# Mutating a minibinder against fatty-acid oxidation protein subunit alpha

The target is fatty-acid oxidation protein subunit alpha from Cyanobacteriota, possibly a single domain of it: MEELNYSEIVRKIVKENYQYHTQDSQYETQLILDSERNHYLLISLRWQKEKQDYGCSIHVDIKDGKIWIQQDFTEQGIAQQLLNLGVPKSDIVLAFRSPFVRQFSDFSVN

The starting binder has 85 residues: MKKKLKKLFKKLYKVLGKGIASEKQRKKARKLYKKIYKAIGMKDDDAKAEAENLVKPSPFPKRQAKFLTKLAKALQKGILAKLAQ

Structure prediction before any mutation:
């Protein structure tokens, strides 16, 4: 019987998405994997003439035994990627939604 | 209420399908999201804030639009499930 390690699952997802972003040479993409505080981010940067183009495509936290999706600009969706790796819906929070809107999903409100 | 929500989501899918790279396109999406949120019980100010946070400017507008489309389909399904009990 396999026990789920949420830190390893989240790290895997973010690293896989990092690989797709590095295939796009227009951006410098930064992989931030803080396993000590459980913050996992993918940040993209570039200068376009005299303006910095900055964006976060992925921000996931692990807290209170659940995976909180704070930002998700992936095509597949982080929640679906978590489900594919065996994370139950009850351990996933769509944190980019207010608690009111979260009630309209099968995911956890908190 | 179901017919009103179906029409709003149909319009939202069209707007998202055209993209949200410009402020004009994002404004259209936010208006539709706000109407949906109000229809399901959010107060005007809360619905506006939710829509603004969801449809914010991004350097990845194509990825954002695809994600928002999938998210809107899931939201529509969840609303229908809640109304059915």
């Amino acid at each position: 019987m396999e026990e789920l390690n949420y830190s390893e699952i989240v790290r895997k997802i973010v690293k896989e998405n990092y690989q797709y972003h590095t295939q796009d040479s227009q951006y410098e993409t930064q992989l931030i994997l803080d396993s000590e505080r459980n913050h996992y981010l993918l940040i993209s940067l570039r200068w376009q003439k005299e303006k910095q183009d900055y964006g976060c495509s992925i921000h996931v936290d692990i807290k209170d035994g659940k995976i909180w999706i704070q930002q998700d600009f992936t095509e597949q969706g982080i929640a679906q990627q978590l489900l594919n790796l065996g994370v139950p819906k009850s351990d996933i929070v769509l944190a980019f939604r207010s608690p009111f809107v979260r009630q309209f999903s099968d995911f956890s409100v908190n | 209420m179901k017919k009103k929500l179906k029409k709003l989501f149909k319009k939202l899918y069209k707007v998202l399908g055209k993209g949200i790279a410009s402020e004009k396109q994002r404004k259209k999406a936010r208006k539709l999201y706000k109407k949906i949120y109000k229809a399901i019980g959010m107060k005007d100010d809360d619905a506006k804030a939710e829509a603004e946070n969801l449809v914010k400017p991004s350097p990845f507008p194509k990825r954002q639009a695809k994600f928002l489309t999938k998210l809107a389909k899931a939201l529509q399904k969840g609303i229908l499930a809640k109304l059915a009990q």

The site on the target has three parts. Tyr27 lies beside strands carrying Ser44 and Asp53 to Ser57. Asp72 leads into a loop running from Phe73 to Gly77. Another loop, Phe96 to Ser98, continues into a short helical stretch and the hydrophobic patch of Phe100, Val101 and Phe104.

All structures and binding effects here come from computation, not measurement.

1. P59H+L75Y changes the binder's loop residue Pro59, which touches target Tyr27 and Gly55, and helix 4's Leu75, which touches target Phe104. The variant ranks lower than the start. His59 hydrogen-bonds to target Asp53 and Tyr75 reaches more surface, but binder Phe60 loses target Tyr27, Ser44 and Ser57. Disturbing that ring may outweigh the gains.

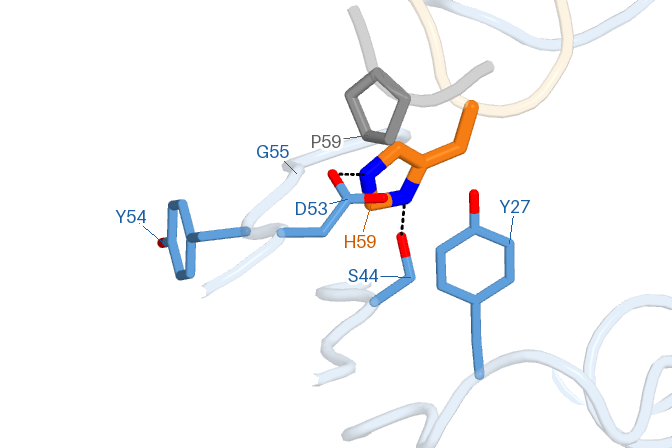
P59H near target Tyr27 and Asp53, with the old side chain gray, the new one orange and target residues blue. Only one of the repeated predictions is pictured each time, with dashes for its possible hydrogen bonds; a bond that most other predictions lack is treated as absent in the text.

2. R63A removes a helix 4 arginine that hydrogen-bonds to target His21. The predicted effect is positive, making this the running best. Ala63 touches target Glu75, as does binder Phe67, while binder Leu54 meets target Phe96. The smaller side chain may let the binder settle closer.

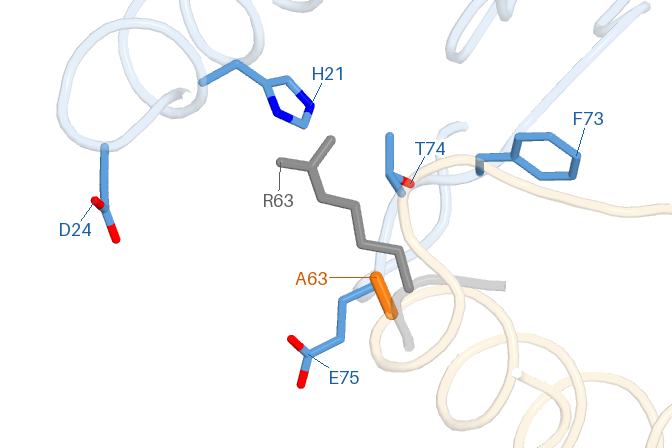
R63A beside target His21, Phe73 and Glu75.

3. E50D+L71D alters helix 3's Glu50, which hydrogen-bonds to target Ser98 and touches Val101, and helix 4's Leu71, which rests on target Phe96. The pair is computed to be favorable and is kept. Asp50 retains only a hydrogen bond to Ser98, while Asp71 stays against Phe96 and adds a salt bridge to target Arg97. That charge pairing is a plausible cause, though neither mutation is tested alone.

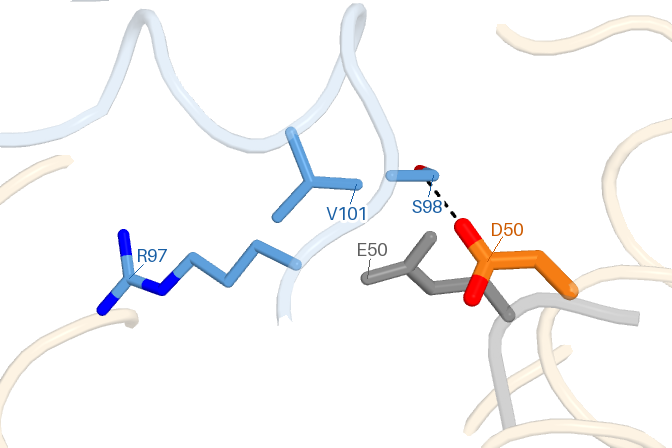
E50D with target Arg97, Ser98 and Val101.

4. F67E+A74G replaces two helix 4 residues: Phe67, seated against target Asp72, Phe73 and Phe96, and Ala74, which grazes target Arg97 and Phe104. This variant is predicted to bind far more weakly. Glu67 loses the aromatic contacts and brings negative charge close to Asp72, probably causing repulsion. Glycine could also loosen the helix.

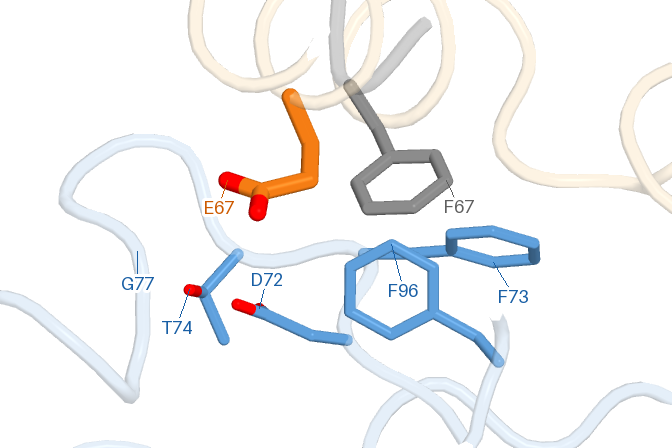
F67E among target Asp72, Phe73 and Phe96.

5. D50E+A63S lengthens binder Asp50, hydrogen-bonded to target Ser98, and adds a hydroxyl to binder Ala63, now against target Phe73. The ranking hardly moves, so the running best stands. Glu50 regains the Ser98 backbone and Val101, and Ser63 keeps Phe73. The extra contacts bring no evident benefit.

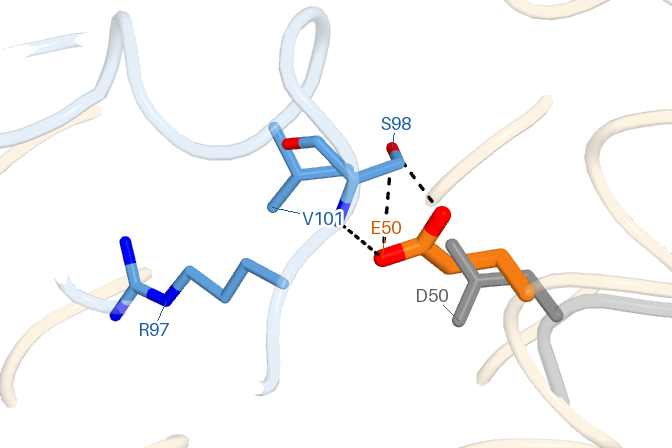
D50E beside target Ser98 and Val101.

6. I79V trims a helix 4 isoleucine lying against target Phe104. Predicted binding is about the same, and Ile79 stays. Valine still reaches the ring, so the extra carbon appears dispensable.

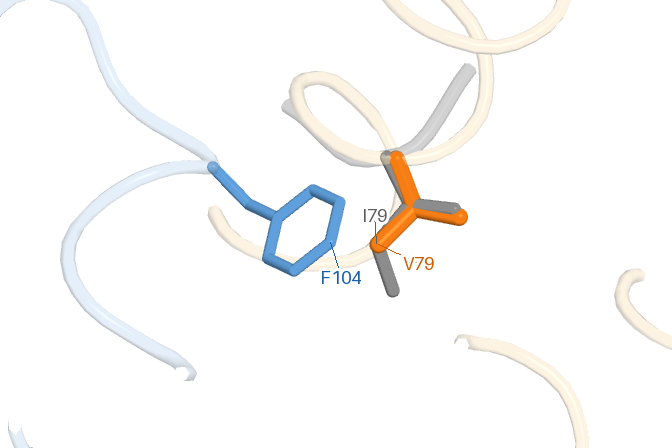
I79V next to target Phe104.

7. M42V+F67K changes the binder's loop residue Met42, touching target Phe100, and its Phe67, touching target Asp72, Phe73 and Phe96. The result is a far poorer predicted binder. Val42 keeps Phe100, although binder Ile40 loses it. Lys67 forms a salt bridge with Asp72 but gives up both aromatic partners. With either charge at 67 faring badly, the missing ring is the likely common cause.

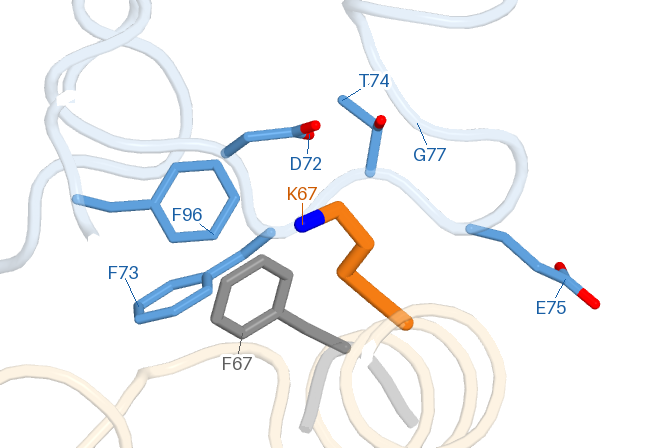
F67K with target Asp72, Phe73, Gly77 and Phe96.

8. M42R+K70R puts arginine in place of binder Met42, on target Phe100, and helix 4's Lys70, hydrogen-bonded to the target backbone at Thr74 and Glu75. It ranks higher and becomes the running best. Arg42 still touches Phe100. Arg70 keeps lysine's bonds, adds a backbone hydrogen bond and a salt bridge to target Asp72, and lies against Gln76 and Gly77. Its broad guanidinium group can serve several acceptors at once, which may explain the pair's gain.

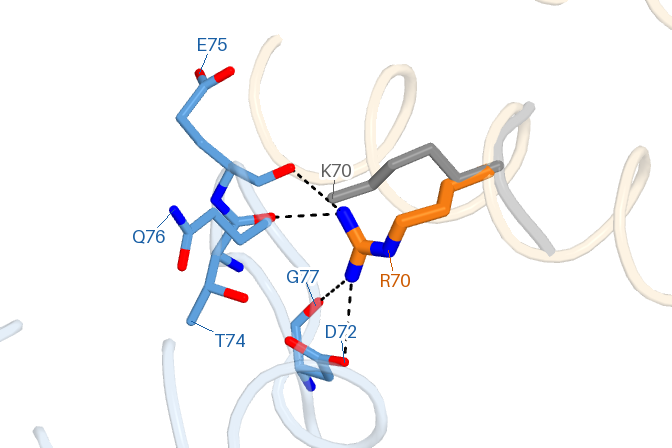
K70R beside target Asp72 and Thr74 to Gly77.

9. R70L+D71K replaces binder Arg70, bonded to target Asp72 and the adjoining loop, and binder Asp71, paired with target Arg97. The predicted effect is strongly negative. Leu70 only skims the loop, and Lys71 keeps target Phe96 while its backbone hydrogen-bonds to Arg97. Losing both salt bridges and the loop hydrogen bonds probably accounts for the drop.

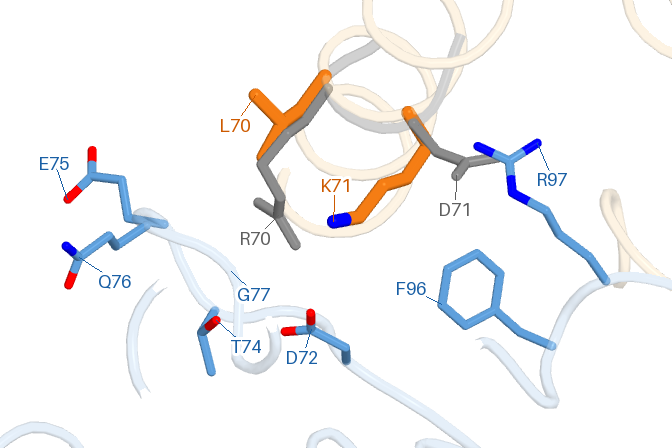
R70L+D71K with target Asp72, Glu75, Phe96 and Arg97.

10. I40L+R42L changes helix 2's Ile40, against target Phe100 and Phe104, and binder Arg42, against Phe100. The variant ranks about level and is not kept. Both leucines preserve those contacts, suggesting that position 42 needs no charge and that Arg70 mattered more in variant 8.

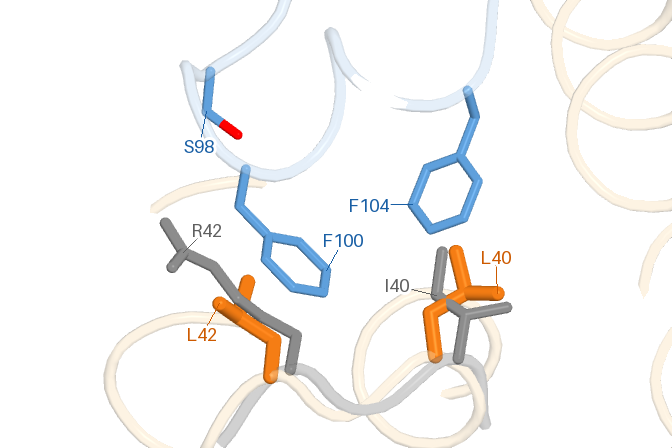
I40L+R42L near target Phe100 and Phe104.

11. F60V+D71M alters the binder's loop residue Phe60, which touches target Tyr27, Ser44, Gly55 and Phe73, and its Asp71, the partner of target Arg97. It ranks far lower. Val60 reaches only Phe73, and Met71 keeps target Phe96 but has no salt bridge. Lost packing and lost charge pairing could both contribute.

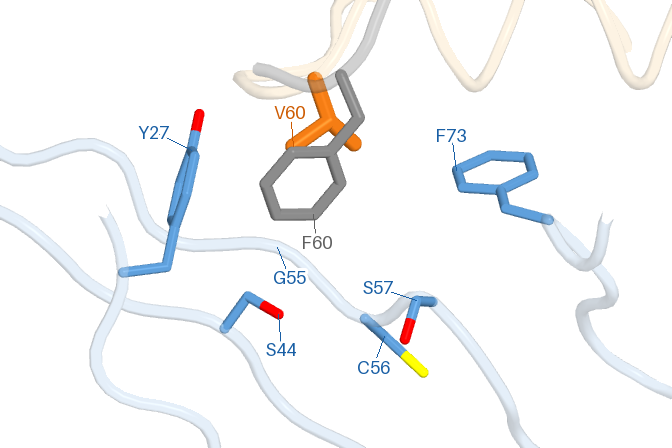
F60V among target Tyr27, Ser44, Gly55 and Phe73.

12. K2A+D50E changes helix 1's Lys2, which has no lasting contact with the target, and binder Asp50, bonded to target Ser98. The computed effect is neutral, and neither is adopted. Ala2 remains unengaged, while Glu50 again adds the Ser98 backbone and Val101. Either acid seems adequate, pointing to L71D as the useful part of variant 3.

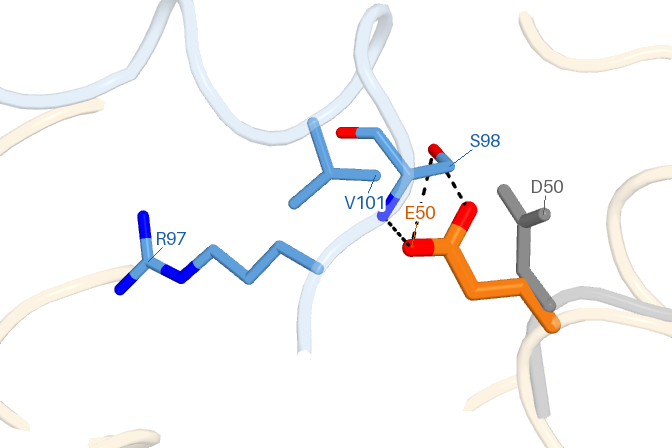
D50E near target Arg97, Ser98 and Val101.

13. R70S+D71G shrinks binder Arg70 and Asp71, which form salt bridges with target Asp72 and Arg97 respectively. This is computed to be highly unfavorable. Ser70 makes no persistent contact, and Gly71 offers only a backbone hydrogen bond to Arg97. Both presumably lack the reach and charge this surface favors.

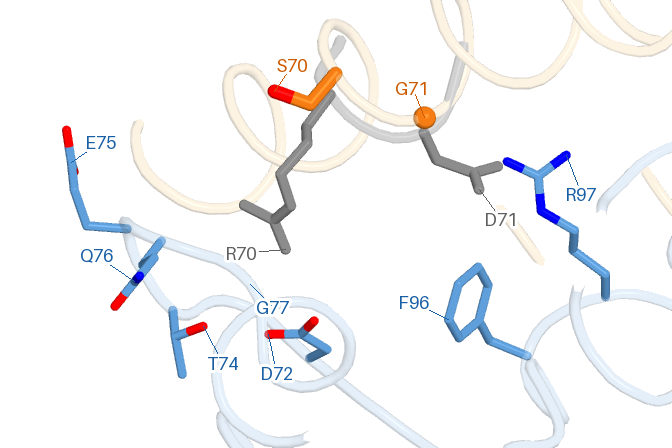
R70S+D71G beside target Asp72, Glu75, Phe96 and Arg97.

14. R70Q+D71Q swaps the same two salt-bridging binder residues for glutamine. The variant is predicted to bind more weakly, though the loss is smaller than in variants 9 and 13. Gln70 hydrogen-bonds to the target's Glu75 backbone, and Gln71 to its Arg97. Neutral polar side chains seem to substitute only partly for charged ones.

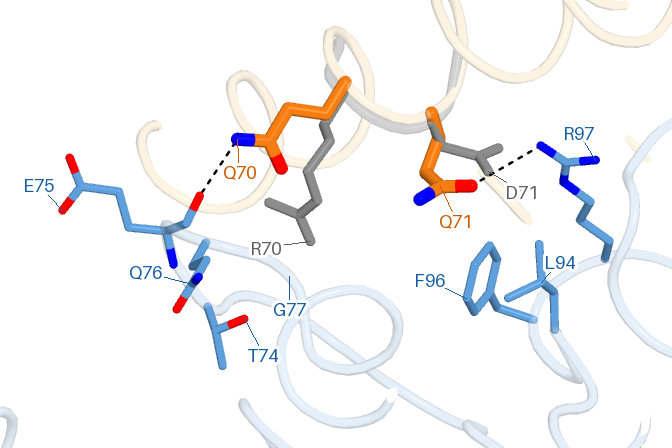
R70Q+D71Q with target Glu75, Phe96 and Arg97.

15. A63L+K66R enlarges helix 4's Ala63, against target Phe73, and Lys66, salt-bridged to target Glu75. Predicted binding barely changes, leaving the running best in place. Leu63 keeps Phe73, while Arg66 trades the salt bridge for a hydrogen bond to the Phe73 backbone, perhaps an even exchange.

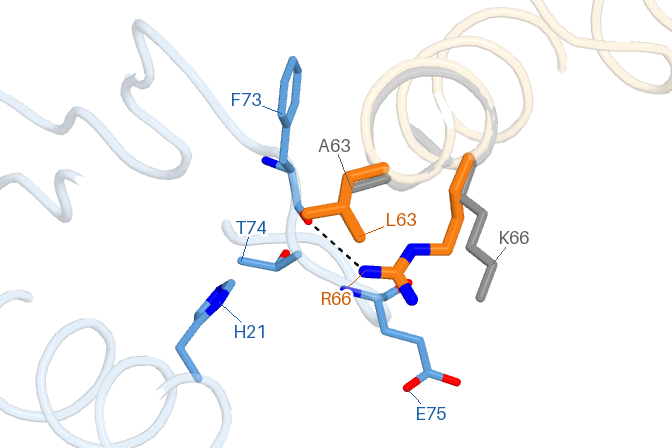
A63L+K66R near target Phe73 and Glu75.

16. K66R+A74G changes binder Lys66, paired with target Glu75, and binder Ala74, at the fringe of target Arg97 and Phe104. It ranks about the same and is set aside. Both new residues make only glancing contact. The Glu75 salt bridge therefore looks optional, and the tolerated glycine suggests that F67E drove the loss in variant 4.

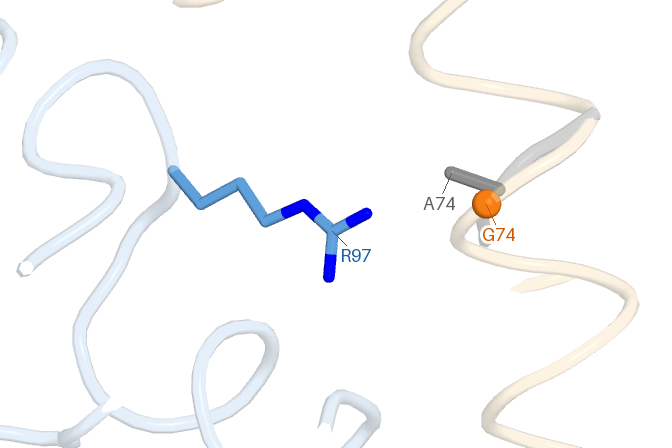
A74G next to target Arg97.

17. I40D+A74M replaces binder Ile40, on target Phe100 and Phe104, and binder Ala74, which brushes target Arg97 and Phe104. The predicted effect is negligible, so neither is carried forward. Asp40 loses Phe100, while Met74 reaches target Leu94, Ser105 and Phe107. A loss and a gain may cancel, or both may be small.

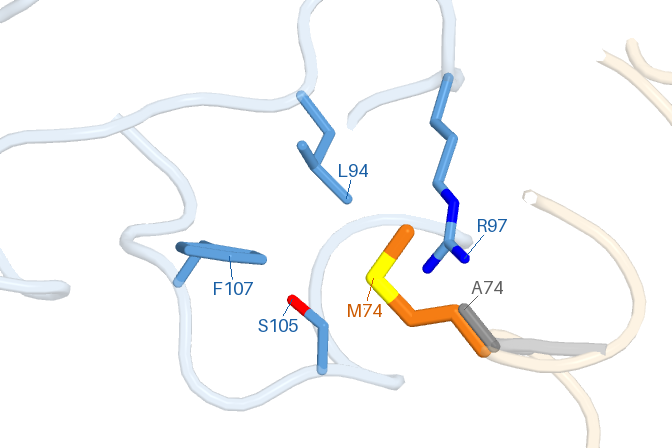
A74M among target Leu94, Arg97, Ser105 and Phe107.

The overall best is variant 8, carrying M42R+E50D+R63A+K70R+L71D. It ranks far higher than the start, and its interface is predicted with confidence.

Its sequence is: MKKKLKKLFKKLYKVLGKGIASEKQRKKARKLYKKIYKAIGRKDDDAKADAENLVKPSPFPKAQAKFLTRDAKALQKGILAKLAQ

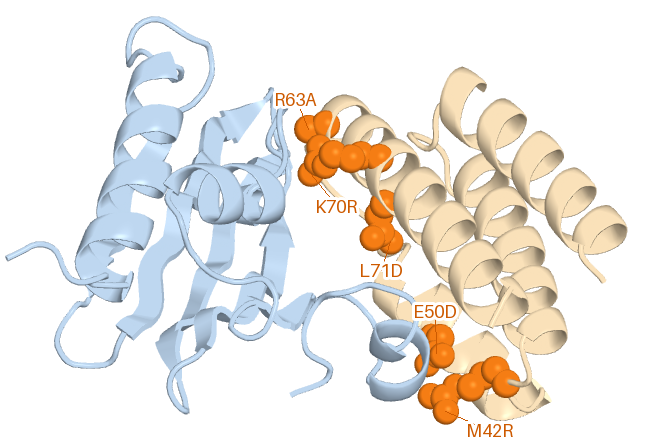
The final complex, with the target pale blue, the binder pale orange and side chains that differ from the start as orange spheres.

The predictions favor a binder whose helix 4 matches the target's charges: arginine at 70 for target Asp72 and the neighboring loop backbone, and aspartate at 71 for target Arg97. They also favor phenylalanine at 67, against target Phe73 and Phe96, and at 60, beside target Tyr27 and Ser44. These roles are inferred from paired mutations, whereas the advantage of alanine over arginine at 63 is seen in isolation.

Binder Tyr37, Ile40, Leu75 and Ile79 cover the target's hydrophobic patch, with some latitude at 40 and 79. Binder positions 42, 66 and 74 also accept alternatives, and either acid serves at 50. The changes to avoid, by these predictions, are putting a charge at 67, shrinking or displacing Phe60, and removing the charges at 70 and 71.